Q: What are the two sequences?

A: The target is a bacterial protein of the nuclear transport factor 2 family: MMTEGEKLIIELFEKIKKQQWDDIDKFIHPAFQSVHQDGSRNKEEEITTLKGLHMGEYYLSDFKMTQEQSLMVVTYTVRAQELIDGKHTLTKPSQRLSVFVKSRGRWRWLAHANFIPIEEVK

The starting binder is a nanobody: QVQLQESGGGLVQAGGSLRLSCAASGGDLRAYPIGWFRQAPGKEREFVAASGAFNGRTYYADSVRGRFTISRDNAKNTVYLEMNSLKPEDTAVYYCAAARSDGFRGNDPESYPFWGQGTQVTVSS

This is the structural model for those sequences.
Amino acid sequence: MMTEGEKLIIELFEKIKKQQWDDIDKFIHPAFQSVHQDGSRNKEEEITTLKGLHMGEYYLSDFKMTQEQSLMVVTYTVRAQELIDGKHTLTKPSQRLSVFVKSRGRWRWLAHANFIPIEEVK
Amino acid sequence: QVQLQESGGGLVQAGGSLRLSCAASGGDLRAYPIGWFRQAPGKEREFVAASGAFNGRTYYADSVRGRFTISRDNAKNTVYLEMNSLKPEDTAVYYCAAARSDGFRGNDPESYPFWGQGTQVTVSS
């Protein structure tokens, strides 16, 4: 049985894959922030980035969830197909941390951290 | 997918200045980390400068730090490389390149999937 945190991450990735930007806008908290190798982003900047991915299939693993009342922290690993030069290319696995907050009966994506992709060991 | 075009190259005397432009179409350049690279005849392509997405961190090769400045004009969907105090050693074809944040590794050209065609800069002594 999937945890609530796992369901939230799957919901996020389905929305991205299906390009459901109005639904994504409602899913993301107005005070959202994320960190990437090249800097921090707010909600508008994160959505702009997601729109440019043209993500195909995605593969999630290594879920770990901690919930404290209205806060949920989820860590996981993802590989995803991204469009590069007209072809979907599968990314290397990379680790993620996401924070959700429950407000007015709904979980919303509040914070996110991207880690540099895991290089394969020879 | 994003397409990049450099302009602003040319011939300049040592000590002079040039501003290179990297204009994008087919994508919102704000969301891409952007790098400038250069290649002199008979040499390997080398890193010059990079700017993270959304006016993020900037990175400079030691050989250009303090002389070159990378900046963005989001209204024009364009990234600039302002080059001051130019030296004959700066003579090269200059390329702009775009990465996705997931794969971005500042000075590593392999982490940039999208490249412009280049613009020639020649610095005379």

Q: Where does the nanobody sit?

A: CDR1 and CDR2 meet the target helix carrying E45 and T48. CDR2 and CDR3 flank the target loop around D38, and CDR3 also reaches target L53, E82 and L83. Numbering is sequential along each chain, with no antibody scheme. Every structure and binding outcome here is a computed prediction, not a measurement. Each variant is compared with the parent, the best design so far, and replaces it only by improving on it.

Q: Which way does R100Y, in CDR3, shift affinity?

A: Upward, by prediction, so it becomes the parent. Arginine forms a salt bridge with target E82 and hydrogen bonds to the backbone of target G52 and L83. Tyrosine keeps the L83 bond and packs against both L53 and E82, while binder P33 settles against target D38. This patch seems to suit a ring with a polar tip better than a flexible charge.

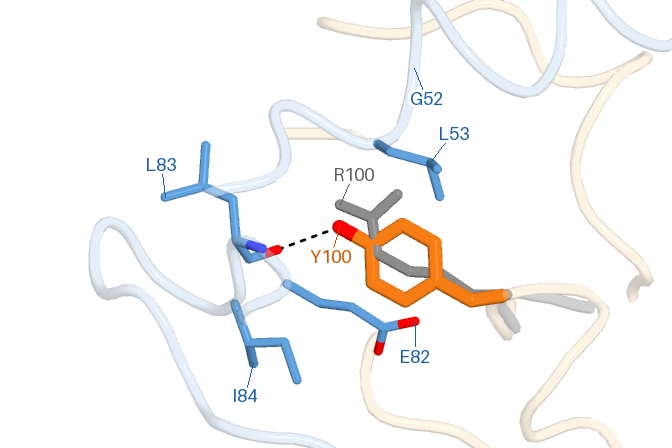
R100Y beside target L53, E82 and L83, with the old side chain gray, the new one orange and target residues blue. These views use one predicted model apiece and draw its polar contacts as dashes; the text counts only contacts that most of the models share.

Q: Does P33Q, in CDR1, strengthen or weaken binding?

A: It is predicted to weaken it greatly. Proline rests against target D38, which glutamine only grazes, and binder Y100 loses its bond to target L83. Proline's rigidity may help hold the binding loops in place.

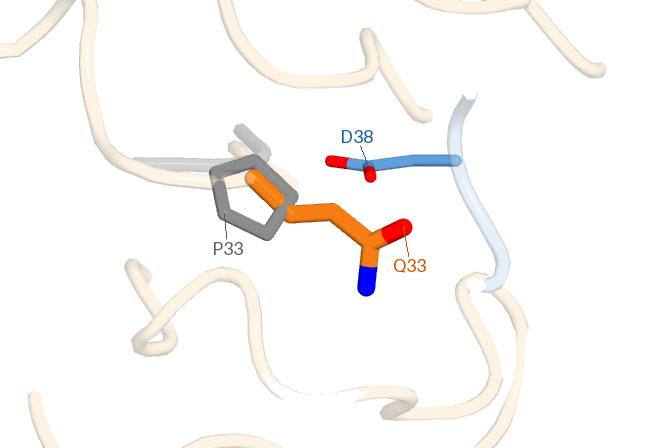
P33Q beside target D38.

Q: Is Y100I+F114Q, both in CDR3, a downgrade?

A: Yes, a large predicted downgrade. Isoleucine touches target I84 but gives up tyrosine's contacts with L53, E82 and L83. Binder Q114 trades packing on target I84 for a hydrogen bond to D85. Losing both rings may leave this patch poorly covered.

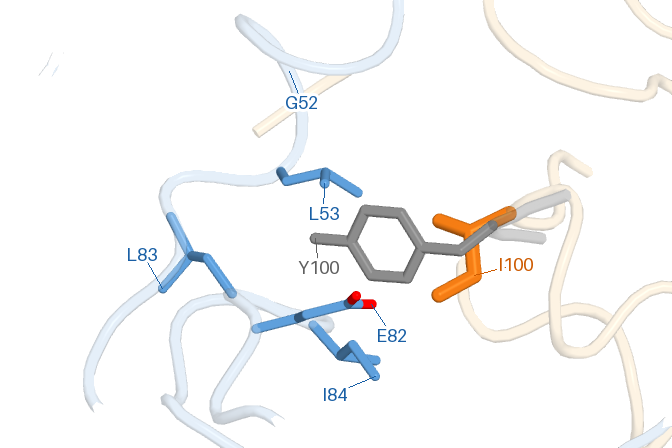
Y100I among target L53, E82, L83 and I84.

Q: Does Y100I+F104M, also in CDR3, enhance affinity?

A: No, predicted affinity is diminished. Isoleucine packs against target E82 and I84, again without the L83 bond. Methionine only brushes target D38, where phenylalanine packs, and binder S101 loses its bonds to target D38 and R41. Either swap could be responsible.

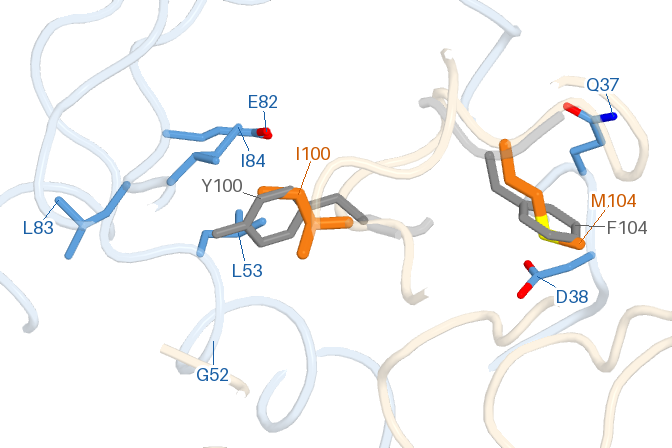
Y100I+F104M with target Q37, D38, E82 and I84.

Q: Is N55H+F104Y+G106E, spanning CDR2 and CDR3, better, worse or the same?

A: Better in the model, and all three swaps carry forward. Where phenylalanine rests on target D38, tyrosine packs against Q37 and bonds to it through its own backbone. Binder H55 just reaches target E45, and binder E106 makes no lasting contact. Elsewhere, binder R30 gains a salt bridge with target E44, and binder D102 packs on target H36 and bonds to the Q37 backbone. A better seated CDR3 is plausible, but no single swap can take the credit.

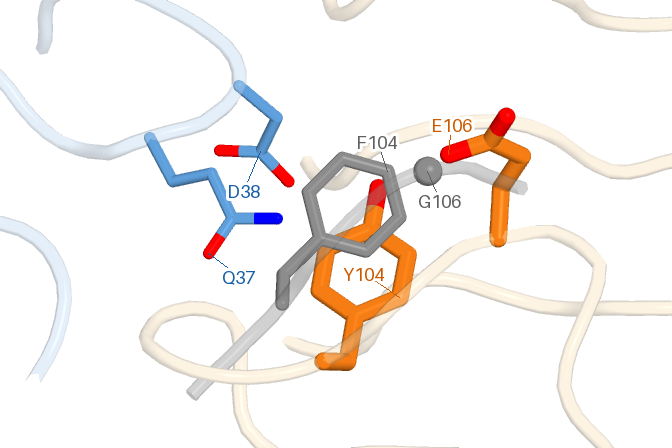
F104Y and G106E with target Q37 and D38.

Q: Where does G52S, in the binder's CDR2, stand against the parent?

A: Level in predicted binding, so the parent stays. Serine packs against target D38, which glycine hardly reaches, and binder H55 gains contacts with target G39 and S40. The added contacts bring no clear benefit.

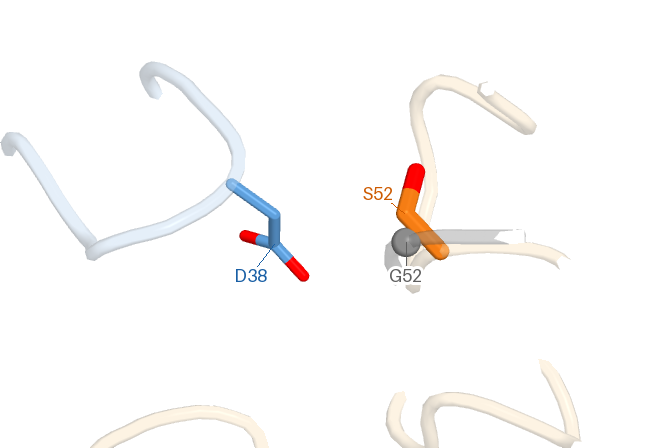
Binder G52S beside target D38.

Q: How does Y100N+S101E+D102T, in CDR3, move affinity?

A: Sharply downward, by prediction. Asparagine bonds to target E82 but leaves L53 and L83. Position 101 loses its bond to target R41, and position 102 lets go of target H36, Q37 and N114. Binder G103 also loses its bond to target Q37. The polar network apparently needs a precise fit: even glutamate fails to pair with R41.

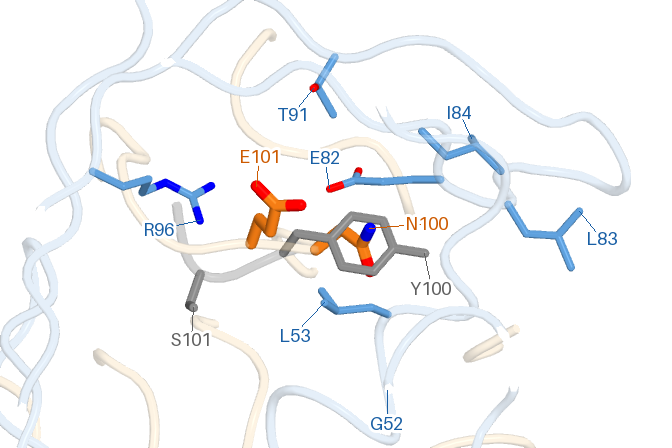
Y100N and S101E with target L53, E82, L83 and R96.

Q: Does Y32R+F114L, in CDR1 and CDR3, strengthen or weaken binding?

A: It is expected to weaken it greatly. Binder Y32 hydrogen bonds to the backbone of target G52, whereas arginine finds no stable partner. Leucine loses only a faint touch on target L83. Binder D28 and R30 also release target T48 and E44, suggesting that CDR1 loosens from the helix.

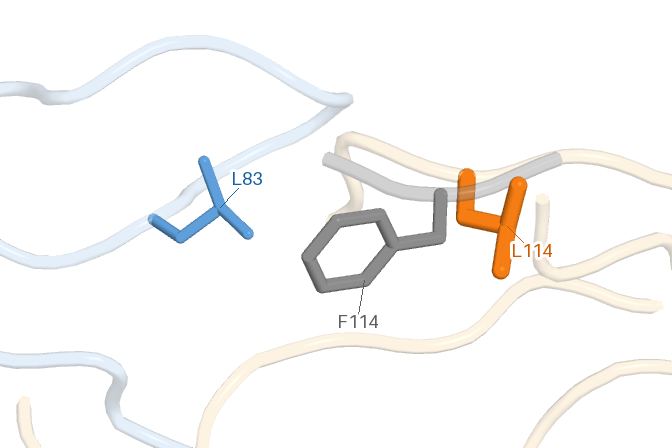
F114L near target L83.

Q: Is P113F+F114M, late in CDR3, a downgrade?

A: No, a predicted upgrade, and it becomes the parent. Phenylalanine takes over proline's packing on target I84, while methionine gives up the faint L83 contact. Binder Y32 now packs on target G52, and binder Y104 both packs on and bonds to target D38. A broad ring plausibly covers the hydrophobic I84 better, though the two swaps cannot be separated.

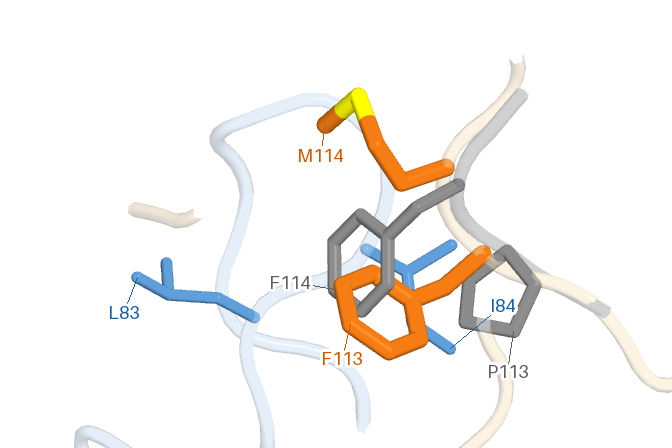
P113F+F114M with target L83 and I84.

Q: Does Y32Q, in CDR1, enhance affinity?

A: No, predicted affinity is greatly diminished. Glutamine keeps neither tyrosine's packing nor its hydrogen bond at target G52. The parent's bonds from H55 to target E45 and from Y104 to target D38 also go. Glycine leaves the target backbone exposed, and tyrosine seems well shaped to lie against it and bond there.

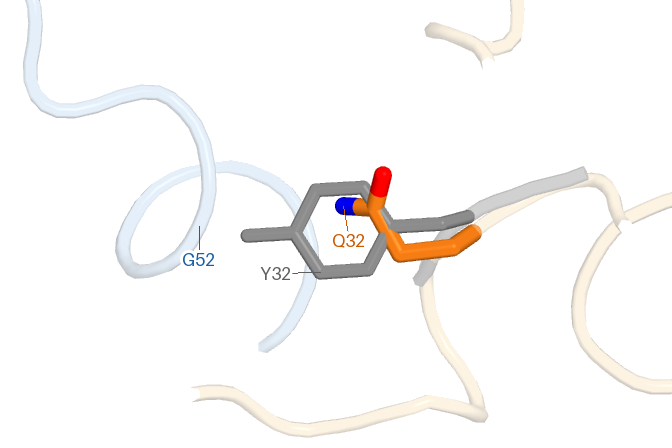
Y32Q beside target G52.

Q: Is G52R+Y100F+Y104Q, across CDR2 and CDR3, better, worse or the same?

A: Much worse in the model. Arginine adds packing on target D38, but no salt bridge. Phenylalanine keeps target L53 and E82 yet, lacking a hydroxyl, makes no bond to L83. Glutamine retains the backbone bond to target Q37 while losing the ring's packing and the D38 bond. Both tyrosines may matter, though arginine could also crowd the site.

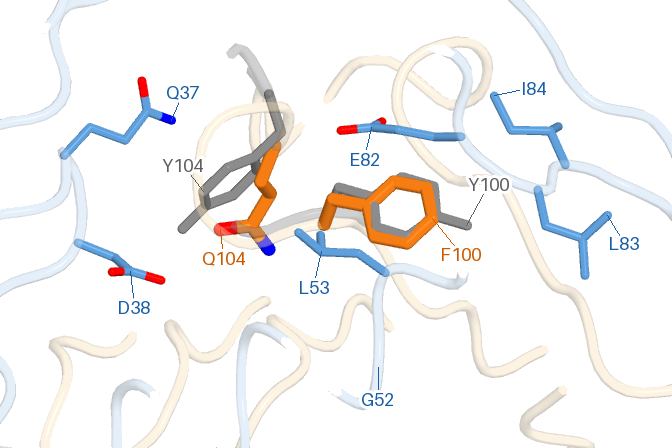
Y100F and Y104Q with target Q37, D38, L53, E82 and L83.

Q: Where does G56L+G103L, in CDR2 and CDR3, stand?

A: Far behind the parent, by prediction. Binder L56 trades a faint touch on target D38 for packing on G39. Binder L103 reaches target T91 but loses glycine's backbone bond to Q37. Glycine allows turns that leucine resists, so either loop may be distorted.

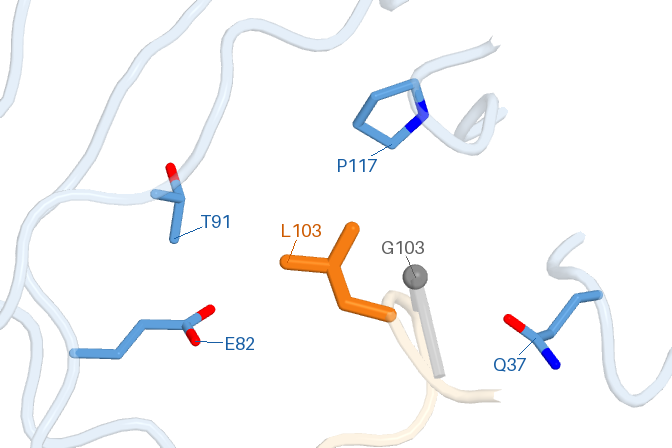
G103L with target Q37, E82, T91 and P117.

Q: Which way does R30N+D102H+G103S, in CDR1 and CDR3, shift affinity?

A: Downward, by prediction. Asparagine loses the salt bridge with target E44. Histidine packs on target T49 and N114 but lacks aspartate's bonds to H36 and Q37. Serine bonds to target E82 in place of Q37. The new contacts apparently do not make up for the old.

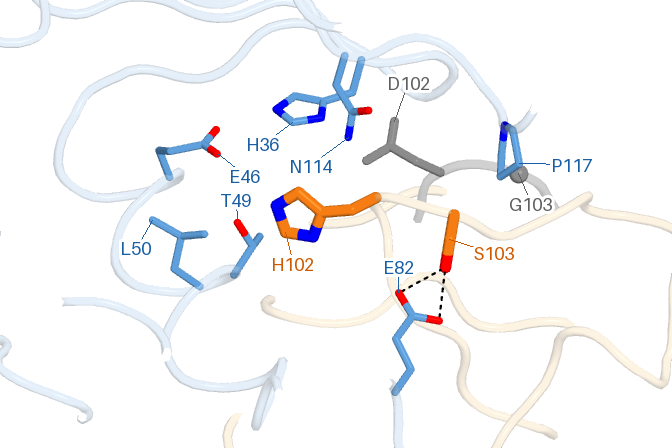
D102H and G103S with target H36, T49, E82 and N114.

Q: Does S101T, in CDR3, strengthen or weaken binding?

A: Neither; predicted binding stays about the same, and the parent is kept. Threonine preserves the bond to target R41, adds one to D38 and packs on H36, while binder Y104 loses its D38 bond. Either small hydroxyl side chain seems to serve.

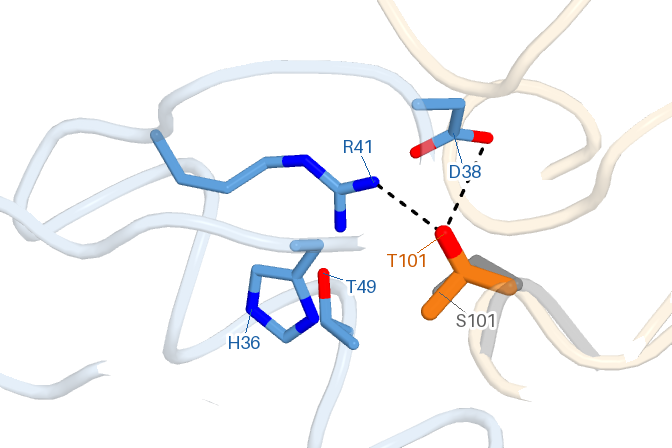
S101T with target H36, D38 and R41.

Q: Is A31Y+H55R+F113I, touching all three CDRs, a downgrade?

A: Yes, a large predicted one. In the parent, these positions meet target T48, E45 and I84, respectively. The variant has no reliably modelled placement on the target, so contacts cannot explain the result.

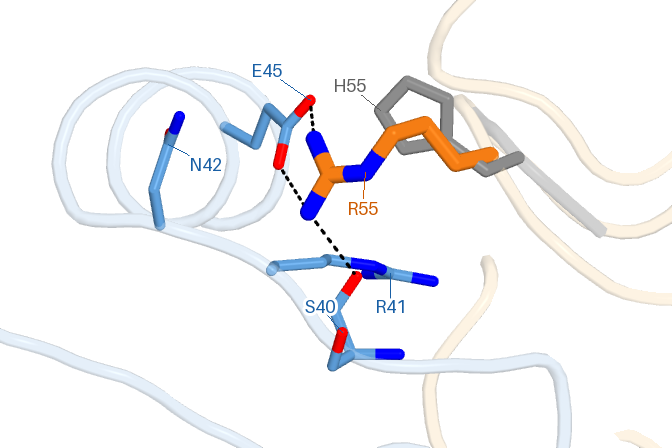
H55R with target S40, R41, N42 and E45.

Q: Does Y32H+Y104F, in CDR1 and CDR3, enhance affinity?

A: No, predicted affinity is diminished. Histidine only skims target G52, losing tyrosine's bond. Phenylalanine still packs on target D38 but loses the bond to it and the hold on Q37, and binder D102 slips from target Q37 too. Rings alone seem insufficient at this pair of positions.

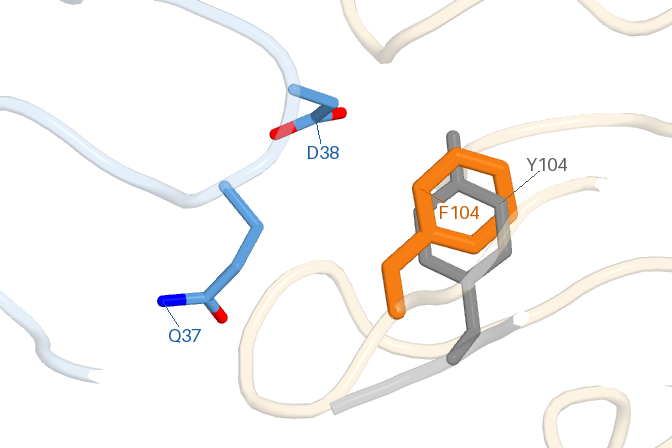
Y104F with target Q37 and D38.

Q: Is H55G+Y100M+S101A, across CDR2 and CDR3, better, worse or the same?

A: Much worse in the model. Glycine drops the bond to target E45, and alanine the bond to target R41. Methionine packs on target L53, E82 and I84 without bonding to L83, and binder Y32 leaves target G52. Hydrophobic contact apparently cannot replace these polar links.

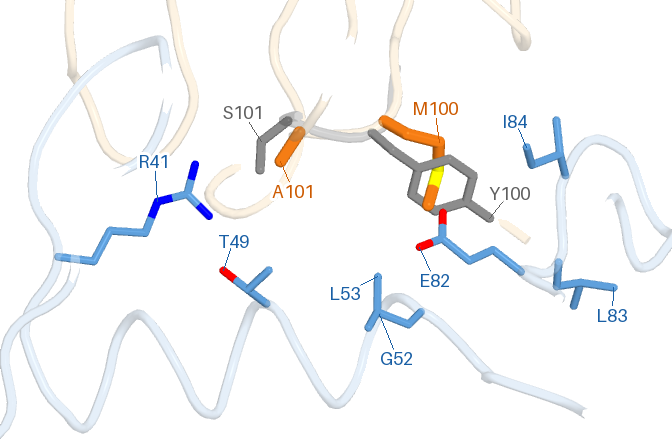
Y100M and S101A with target R41, L53, E82 and L83.

Q: Where does D28K+G103D+Y104R, in CDR1 and CDR3, stand?

A: Far behind, by prediction. Lysine loses aspartate's packing on target T48. Binder D103 touches target P117 but loses the Q37 bond and sits near E82, where like charges probably repel. Arginine keeps the backbone bond to target Q37 but none of tyrosine's other contacts. A new salt bridge from binder R105 to target E119 does not appear to compensate.

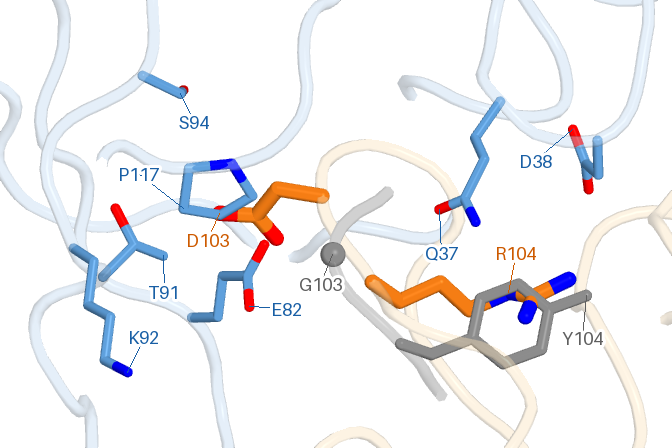
G103D and Y104R with target Q37, D38, E82 and P117.

Q: Which design is best overall?

A: The one carrying N55H+R100Y+F104Y+G106E+P113F+F114M. It is predicted to bind far better than the start, with a confidently modelled interface.

Its sequence is: QVQLQESGGGLVQAGGSLRLSCAASGGDLRAYPIGWFRQAPGKEREFVAASGAFHGRTYYADSVRGRFTISRDNAKNTVYLEMNSLKPEDTAVYYCAAAYSDGYRENDPESYFMWGQGTQVTVSS

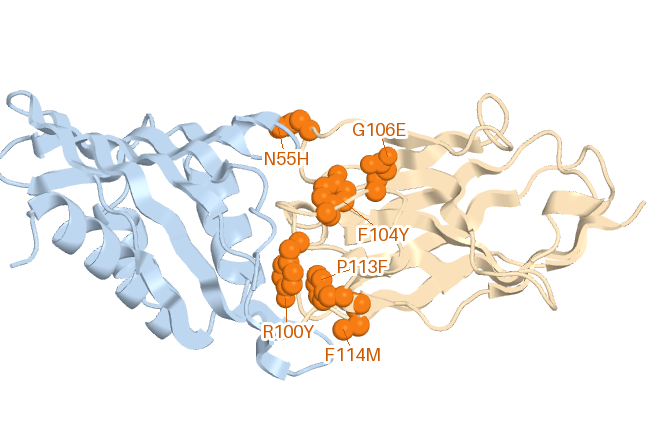
The final complex, with the target pale blue, the binder pale orange and side chains that differ from the start as orange spheres.

Q: What does this target want from a binder?

A: The predictions favor tyrosines that both pack and hydrogen bond: binder Y32 at target G52, Y100 at target L53, E82 and L83, and Y104 at target Q37 and D38. Single swaps support the first two; the evidence for Y104 comes from combinations.

Between Y100 and Y104, they favor serine or threonine at 101 for target R41, aspartate at 102 for target H36 and Q37, and glycine at 103 for a backbone bond to Q37. Binder P33 appears worth keeping too. Around this core, the best model places binder R30 at target E44, H55 at target E45, F54 across target R41, E45 and T48, and F113 on target I84, though their individual worth is untested.

The predictions disfavor variants that replace those tyrosines, put bulk on the glycines at 56 and 103, or bring an acid from 103 toward target E82. Extra contacts alone bring no dependable gain, particularly when they cost the hydrogen bonds to the target's backbone.